Designing a minibinder for a Planctomycetota acetylglutamate kinase

The target is an acetylglutamate kinase from Planctomycetota, possibly just one domain of it.

Target sequence: MDKDTRKWFDSLLEEVIETLPRLVRNAMNEVALYVEDHPSRKVMEELNISDPRDLWGLFTGVPIQEKESHWLGGPPRLPDRVTIYREGLLWSAVTPEGTIDPEKLKEQIRKTILHEYGHYFGMTEDELEELGYG

Starting 71-residue minibinder: MSKAIKNAQKLALFTWLLLDTDDEPEVEIEELPDGDYLFRFKKKNPNPKDYEKLGLATKIAKRFLKEAQKQ

Predicted complex (target, then binder):
Amino acid sequence: MDKDTRKWFDSLLEEVIETLPRLVRNAMNEVALYVEDHPSRKVMEELNISDPRDLWGLFTGVPIQEKESHWLGGPPRLPDRVTIYREGLLWSAVTPEGTIDPEKLKEQIRKTILHEYGHYFGMTEDELEELGYG
Amino acid sequence: MSKAIKNAQKLALFTWLLLDTDDEPEVEIEELPDGDYLFRFKKKNPNPKDYEKLGLATKIAKRFLKEAQKQ
Repeated sequence: MDKDTRKWFDSLLEEVIETLPRLVRNAMNEVALYVEDHPSRKVMEELNISDPRDLWGLFTGVPIQEKESHWLGGPPRLPDRVTIYREGLLWSAVTPEGTIDPEKLKEQIRKTILHEYGHYFGMTEDELEELGYG
Repeated sequence: MSKAIKNAQKLALFTWLLLDTDDEPEVEIEELPDGDYLFRFKKKNPNPKDYEKLGLATKIAKRFLKEAQKQ
């Protein structure tokens, strides 16, 4: 991905973050938001994904109701995080003319962020889909 | 249980915010003596669309609380 496209995406992401409800912004203090160009090969293999553009976001961790269970001396755990993927999101907002509508892209970014933090709050995939965040 | 209720209140509020960004209600959940739950959403000037949001948020938070009870 070229440097100017990444900078442009990240500026729109900052605009979206400023619009998020306080509840979600507080959750970002517990589960940090990361942005990557595309998922790694390892992530694609674990999720059985053949096209990296099909993955727009990922919550890695345990939902809020399970965070109290800590065992000293257990296996190491990766930090909880939400990751969103620039390439998948950019392609999701391409118009028939081959351009990217910034308002459509911001909408897709917002929906993806809220979907992944929905997992943190304990929402199921079916519930997210029912609410239009599938 | 009070932790599970606090998390269910957050989930109910999150559900509401996914459906509408205009207002942020206060969500209160009280456990009743029979083991059921009373849900209250406090908001100025409620409109008919708010009752649909209340129903969905209540449904999802109740599912969450019932799963917490199975532990």

The target's site combines hydrophobic residues, including Leu23, Leu114, Phe121, Met123 and Leu131, with charged ones such as Arg110, Glu127 and Glu130. The binder meets it with two helices. All structures and effects on binding here are computed from a model's assessment of the interface, not measured. Each mutant is built on the current lead, the best design so far, and compared with it.

Problem: How do Leu17Tyr, Leu56Val and Arg63Val affect the predicted favourability of binding? Leu17 rests on target Pro21 and Leu23, and Leu56 grazes target Glu130 and Leu131. Arg63 forms a salt bridge with target Glu127 and a hydrogen bond to the Gly122 backbone.

Solution: It goes down sharply, so the starting design stays. Tyr17 trades target Leu23 for Leu114 and a hydrogen bond to Arg110, Val56 only brushes Leu131, and Val63 loses contact. Losing arginine's polar bonds plausibly contributes, though the substitutions are not separated.

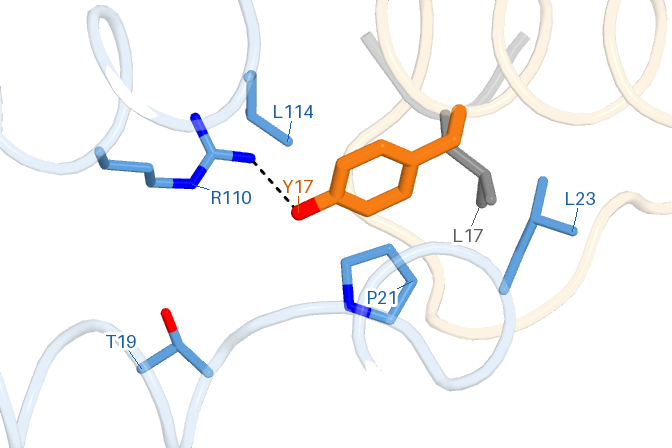
Leu17Tyr near target Pro21, Leu23, Arg110 and Leu114, with the old side chain gray, the new one orange and target residues blue. The close-ups each come from a single predicted structure, whose polar contacts are dashed; a bond that most other predictions lack is treated as absent in the text.

Problem: Would Arg63Gln alone, replacing the second helix's link to target Gly122 and Glu127, loosen the modelled grip?

Solution: Yes, it loosens, and arginine stays. Gln63 finds no lasting partner, probably because it is shorter and has no charge to attract the glutamate.

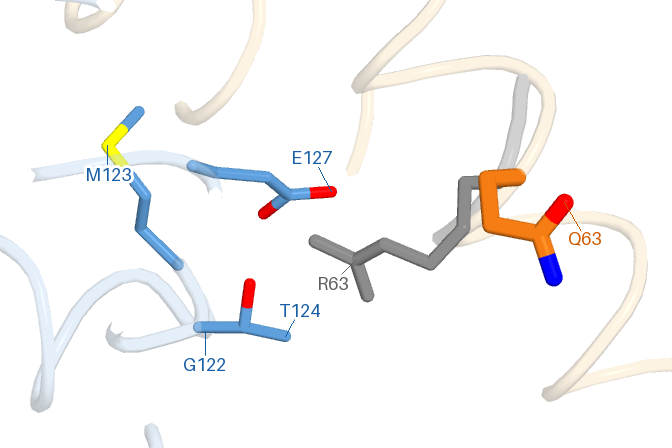
Arg63Gln near target Gly122 and Glu127.

Problem: Is Lys10Gln expected to make the binder stick better? Lys10, in the first helix, lies against target Leu23 and Phe121.

Solution: Yes, predicted binding improves, and this mutant becomes the current lead. Gln10 keeps only Phe121, while binder Thr21 now touches target Pro21 and hydrogen bonds to Arg110. A neutral side chain may suit this hydrophobic patch better than a charged one.

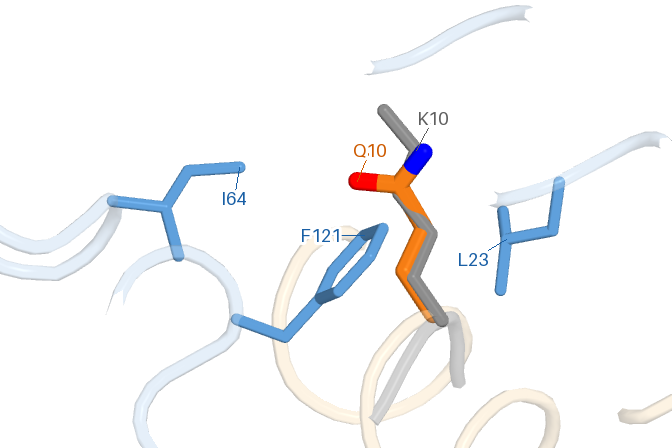
Lys10Gln near target Leu23, Ile64 and Phe121.

Problem: Does Asn47Thr, at a loop position with no stable target contact, improve or worsen predicted binding?

Solution: It worsens it and is dropped. Thr47 also stays clear of the target, yet binder Thr21 loses its contacts. Nothing local explains this.

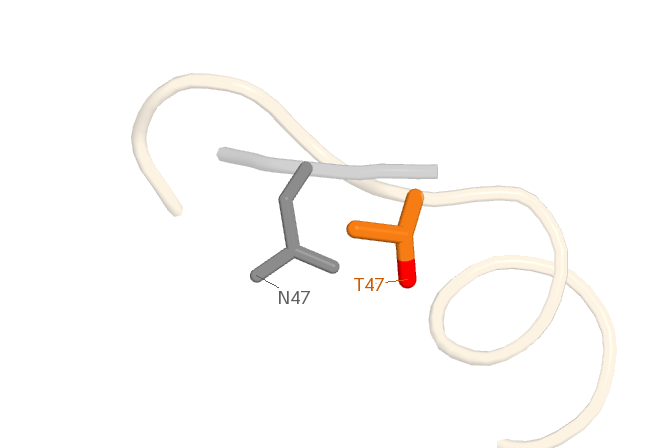
Asn47Thr, with no target residue close enough to draw.

Problem: Do Asn7Trp, Leu11Tyr and Thr15Phe tighten or loosen the modelled complex? Along the first helix, Asn7 touches target Ile64, Leu11 covers target Phe121, Gly122 and Met123, and Thr15 also meets Met123.

Solution: They loosen it greatly and are discarded. The model cannot place this mutant reliably, so its contacts are unknown. So much aromatic bulk may overcrowd one helical face.

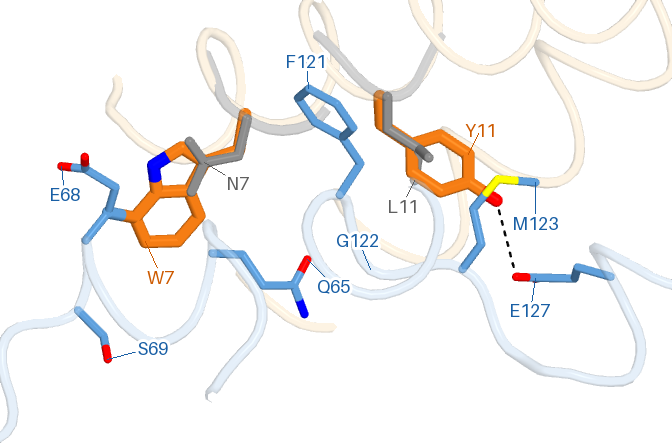
Leu11Tyr and Asn7Trp near target Gln65, Glu68, Phe121 and Met123.

Problem: How does a mutant with Thr21Trp, Ile60Lys and Arg63Lys compare with the current lead? Loop residue Thr21 contacts target Pro21 and Arg110, Ile60 leans on target Glu127, and Arg63 bonds to Glu127 and Gly122.

Solution: It is predicted to underperform badly and is set aside. Trp21 spreads over target Leu20, Pro21, Arg110 and Leu114 without threonine's hydrogen bond. Lys63 disengages, Lys60 takes over its bonds, and binder Lys59 loses its salt bridge to target Glu130. Recreating arginine's bonds from another position apparently does not rescue this combination.

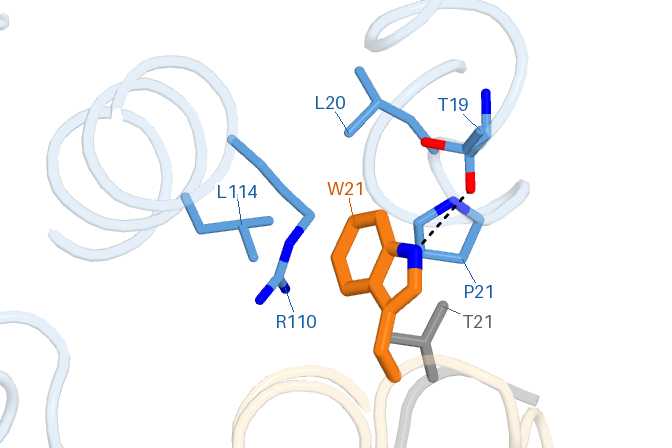
Thr21Trp near target Leu20, Pro21, Arg110 and Leu114.

Problem: What does Lys3Ile do to the computed favourability of binding? In the current lead, Lys3 starts the first helix without a persistent target contact.

Solution: It goes down, so lysine stays. Ile3 touches target Glu68, but binder Thr21 disengages and Leu11 loses target Gly122. A hydrocarbon is probably a poor neighbour for that carboxylate.

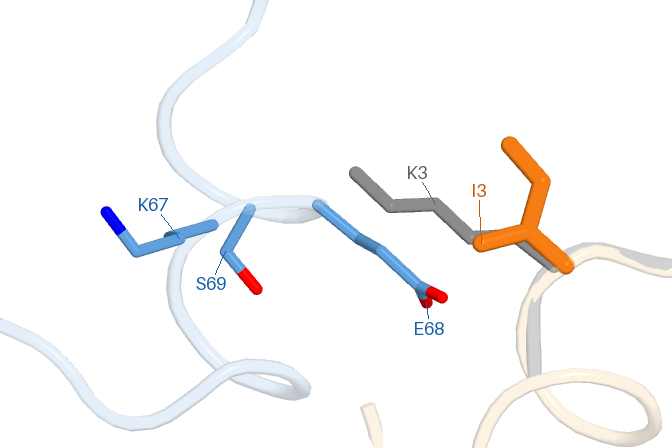
Lys3Ile near target Lys67, Glu68 and Ser69.

Problem: Would Leu19Ile, where the first helix touches target Leu131, cost the binder any predicted grip?

Solution: No, its grip stays about the same, and the current lead stands. Ile19 keeps the contact, suggesting that side-chain branching matters little here.

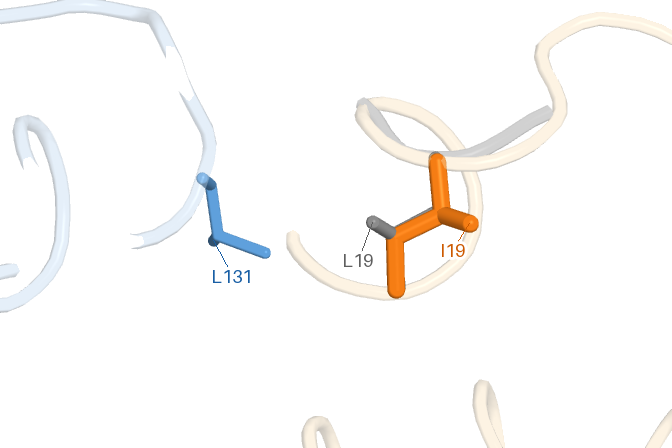
Leu19Ile beside target Leu131.

Problem: Do Leu19Gln, Leu56Arg and Phe64Gln help the binder stick in the model? Leu19 touches target Leu131, Leu56 skims target Glu130 and Leu131, and Phe64 sits against target Gln65.

Solution: No, predicted binding stays roughly where it was, and none is kept. Gln19 and Arg56 both touch Leu131, while Gln64 retains Gln65 and hydrogen bonds to the target's Phe121 backbone. Binder Thr21 loses its contacts, so gains and losses may cancel.

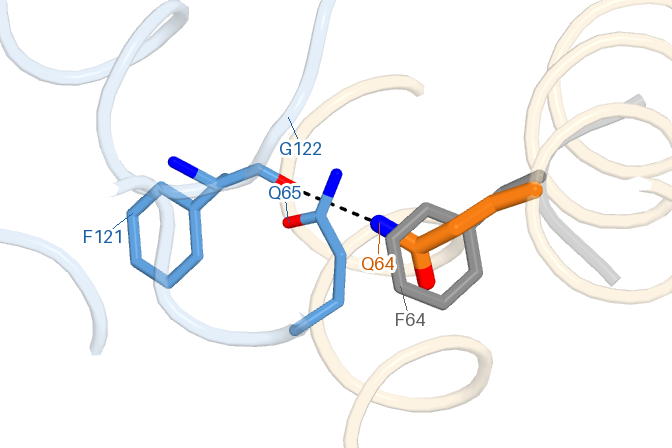
Phe64Gln near target Gln65, Phe121 and Gly122.

Problem: Do Phe14Tyr, Leu18Ala and Glu24Asp improve or worsen predicted binding? Phe14 nestles among target Leu23, Val24, Leu114, Gly118, Phe121 and Met123. Leu18 meets target Leu114, Met123 and Tyr133, and Glu24, in a loop, barely reaches target Arg22.

Solution: They worsen it greatly and are not kept. Tyr14 hydrogen bonds to the Leu114 backbone but loses Leu23, Ala18 holds only Tyr133, and Asp24 forms a salt bridge with Arg22. The new polar bonds probably cannot repay the lost hydrophobic packing.

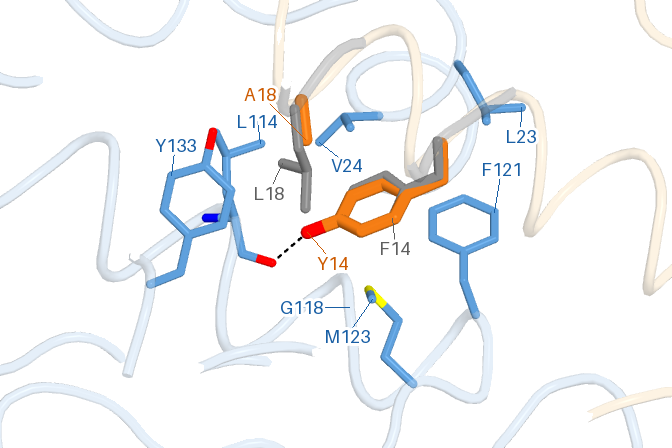
Phe14Tyr and Leu18Ala near target Leu23, Leu114, Phe121, Met123 and Tyr133.

Problem: In the model, do Leu13Phe, Leu18Ile and Phe64Ile tighten or loosen the complex? On the target, Leu13 touches Leu23, Leu18 touches Leu114, Met123 and Tyr133, and Phe64 touches Gln65.

Solution: They loosen it considerably, so the current lead remains. The old partners persist, Ile18 adds target Leu131 and Ile64 adds Gly122, although binder Thr21 disengages. These contacts do not readily explain so large a drop.

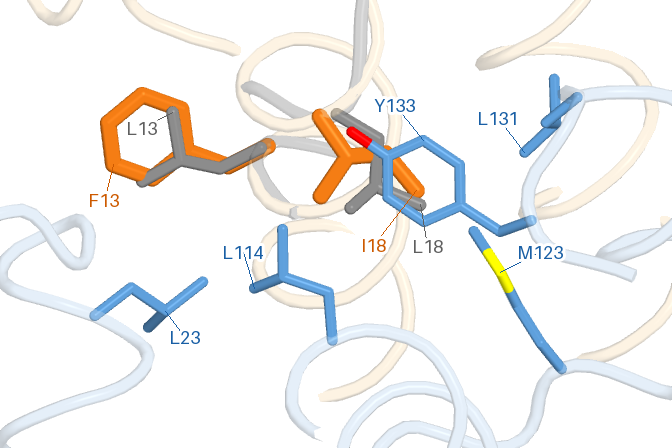
Leu18Ile and Leu13Phe near target Leu23, Leu114, Met123 and Tyr133.

Problem: How does Ile60Leu, where the second helix leans on target Glu127, compare with the current lead?

Solution: It is predicted to underperform, and isoleucine stays. Leu60 still touches Glu127, but binder Leu11 loses target Gly122 and Thr21 loses its hydrogen bond. The altered shape may shift how the binder sits.

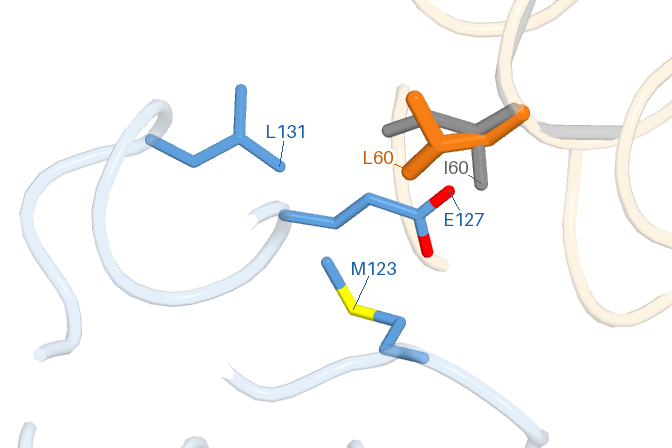
Ile60Leu near target Met123, Glu127 and Leu131.

Problem: How does the predicted favourability of binding respond to Asn7Val, Arg63Leu and Phe64Leu? Asn7 meets target Ile64, Arg63 bonds to target Gly122 and Glu127, and Phe64 meets target Gln65.

Solution: It falls steeply, and the mutant is dropped. No dependable binding arrangement emerges. Leucine cannot make arginine's polar bonds, a likely cost, but the other substitutions may share the blame.

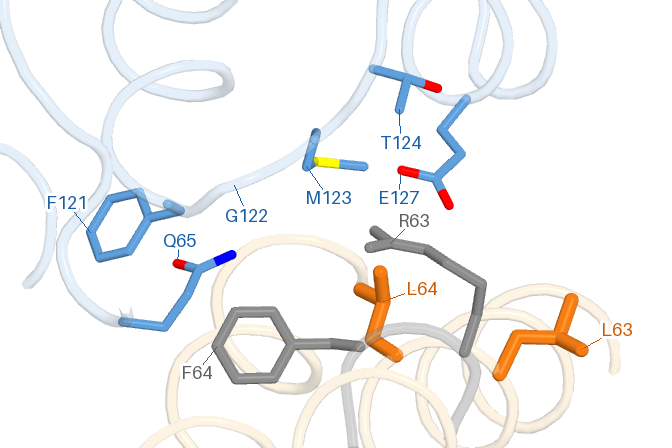
Phe64Leu and Arg63Leu near target Gln65, Gly122 and Glu127.

Problem: Would a Leu11Ile mutant lose grip in the model? Leu11 lies across target Phe121, Gly122 and Met123.

Solution: Yes, its predicted grip loosens greatly, so leucine stays. Ile11 misses Phe121, and binder Thr21 loses its contacts. Isoleucine branches closer to the backbone, which probably fits this surface poorly.

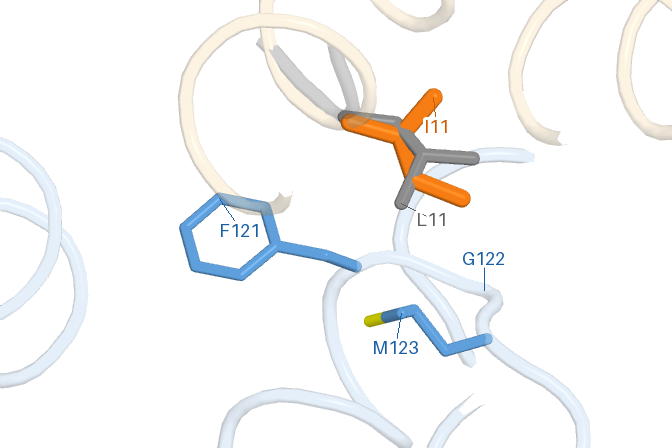
Leu11Ile near target Phe121, Gly122 and Met123.

Problem: Should we expect Thr15Leu, Thr21Asp and Phe64Ala to make the binder stick better? On the target, Thr15 touches Met123, Thr21 engages Pro21 and Arg110, and Phe64 touches Gln65.

Solution: No, predicted binding is much worse, and none is adopted. Leu15 keeps Met123, but Asp21 finds no partner and Ala64 hardly reaches Gln65. Binder Leu18 loses its backbone hydrogen bond to target Tyr133, and Lys59 loses its salt bridge. The damage may be cumulative.

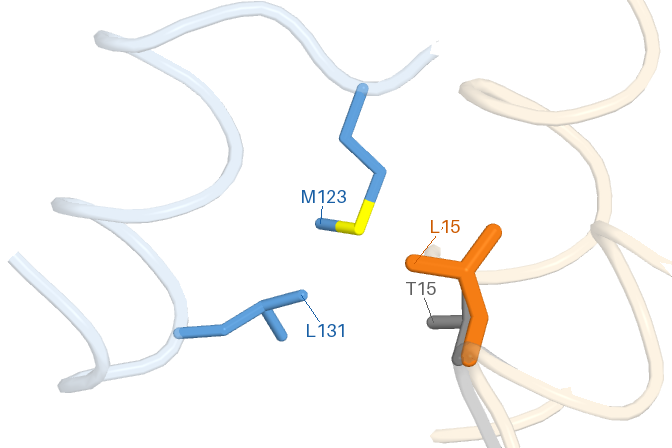
Thr15Leu near target Met123 and Leu131.

Problem: Are Gln10Phe, Leu13Asp and Ile60Leu predicted to improve or worsen binding? Their original side chains touch target Phe121, Leu23 and Glu127, respectively.

Solution: They worsen it markedly and are discarded. Phe10 adds target Leu23 and Ile64, Leu60 keeps Glu127, and Asp13 nearly lets go of Leu23. Ile60Leu already scored poorly alone, and a charge beside hydrophobic Leu23 probably adds to the cost.

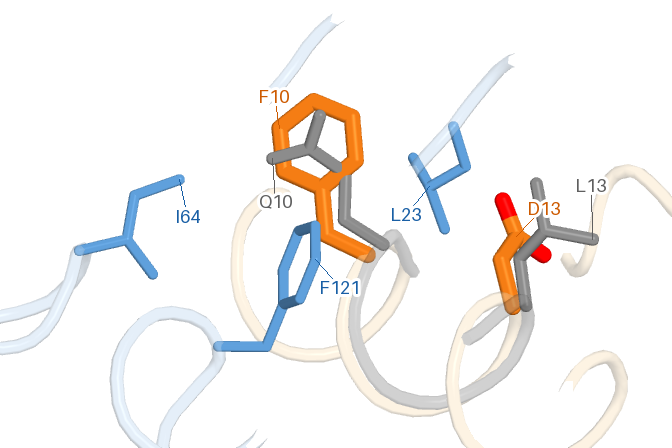
Gln10Phe and Leu13Asp near target Leu23, Ile64 and Phe121.

Problem: Do Lys3Asp, Gln10Tyr and Leu18Ile tighten or loosen the computed complex? Lys3 has no regular partner, Gln10 touches target Phe121, and Leu18 meets target Leu114, Met123 and Tyr133.

Solution: They loosen it, leaving the current lead in place. Asp3 approaches target Glu68, and Ile18 keeps leucine's partners. Tyr10 gains target Leu23 as binder Phe14 loses it. Charge repulsion and competition for Leu23 could both contribute.

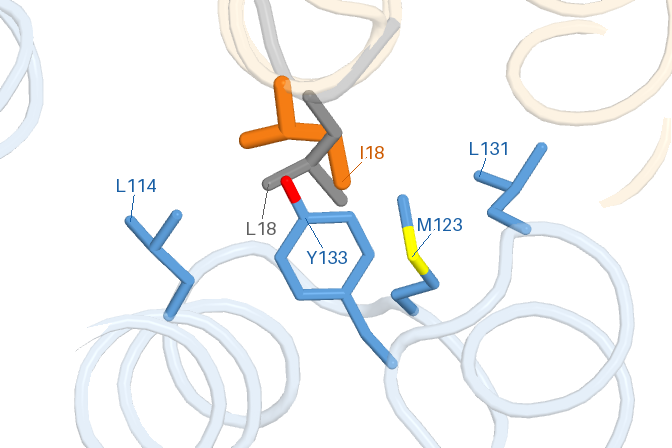
Leu18Ile near target Leu114, Met123, Leu131 and Tyr133.

Problem: How does a mutant with Leu17Ala, Leu54Ala and Lys59Arg compare with the current lead? Leu17 touches target Pro21, Leu54 in the second helix has no steady partner, and Lys59 pairs with target Glu130.

Solution: It is predicted to outperform it and becomes the current lead. Ala17 keeps Pro21, Ala54 stays out of contact, and Arg59 preserves the salt bridge. Binder Leu56 now rests on target Leu131, and Ile60 reaches Met123. The second helix may seat better, but no single substitution can be credited.

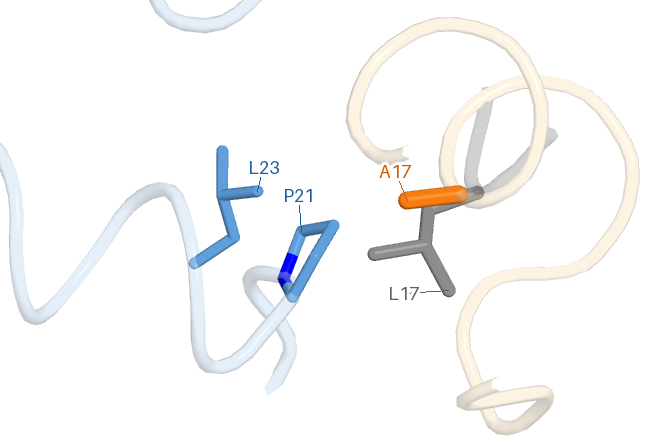
Leu17Ala near target Pro21 and Leu23.

The best design overall carries Lys10Gln, Leu17Ala, Leu54Ala and Lys59Arg. It is predicted to bind far better than the start, with a confidently modelled interface.

Final sequence: MSKAIKNAQQLALFTWALLDTDDEPEVEIEELPDGDYLFRFKKKNPNPKDYEKAGLATRIAKRFLKEAQKQ

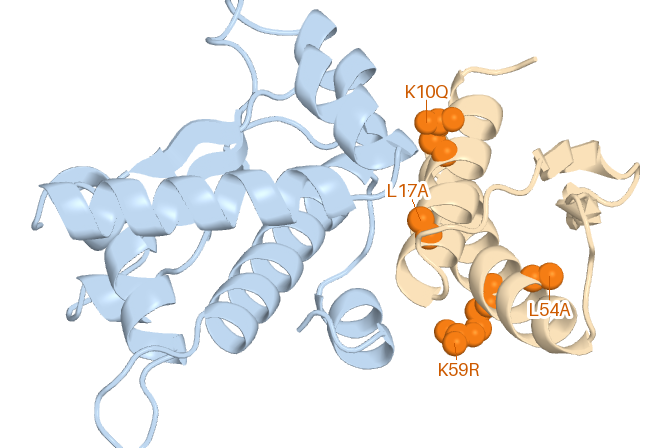
The final complex, with the target pale blue, the binder pale orange and side chains that differ from the start as orange spheres.

The predictions favor a hydrophobic first helix, with binder Leu11, Phe14 and Leu18 covering the target's patch around Leu114, Phe121 and Met123, and Leu13 on target Leu23. Leucine's shape matters at binder position 11, while the evidence for 13, 14 and 18 comes only from combined substitutions. Neutral glutamine is preferred to lysine at 10, alanine suffices at 17, and 19 is tolerant. In the adjoining loop, binder Thr21 and Glu24 pair with target Arg110 and Arg22.

On the second helix, the predictions favor Arg63 for target Glu127 and Gly122, a positive side chain at 59 for target Glu130, and isoleucine at 60. They argue against replacing Arg63, crowding the first helix with aromatics, putting acids beside target Leu23 or Glu68, and assuming that leucine and isoleucine are interchangeable.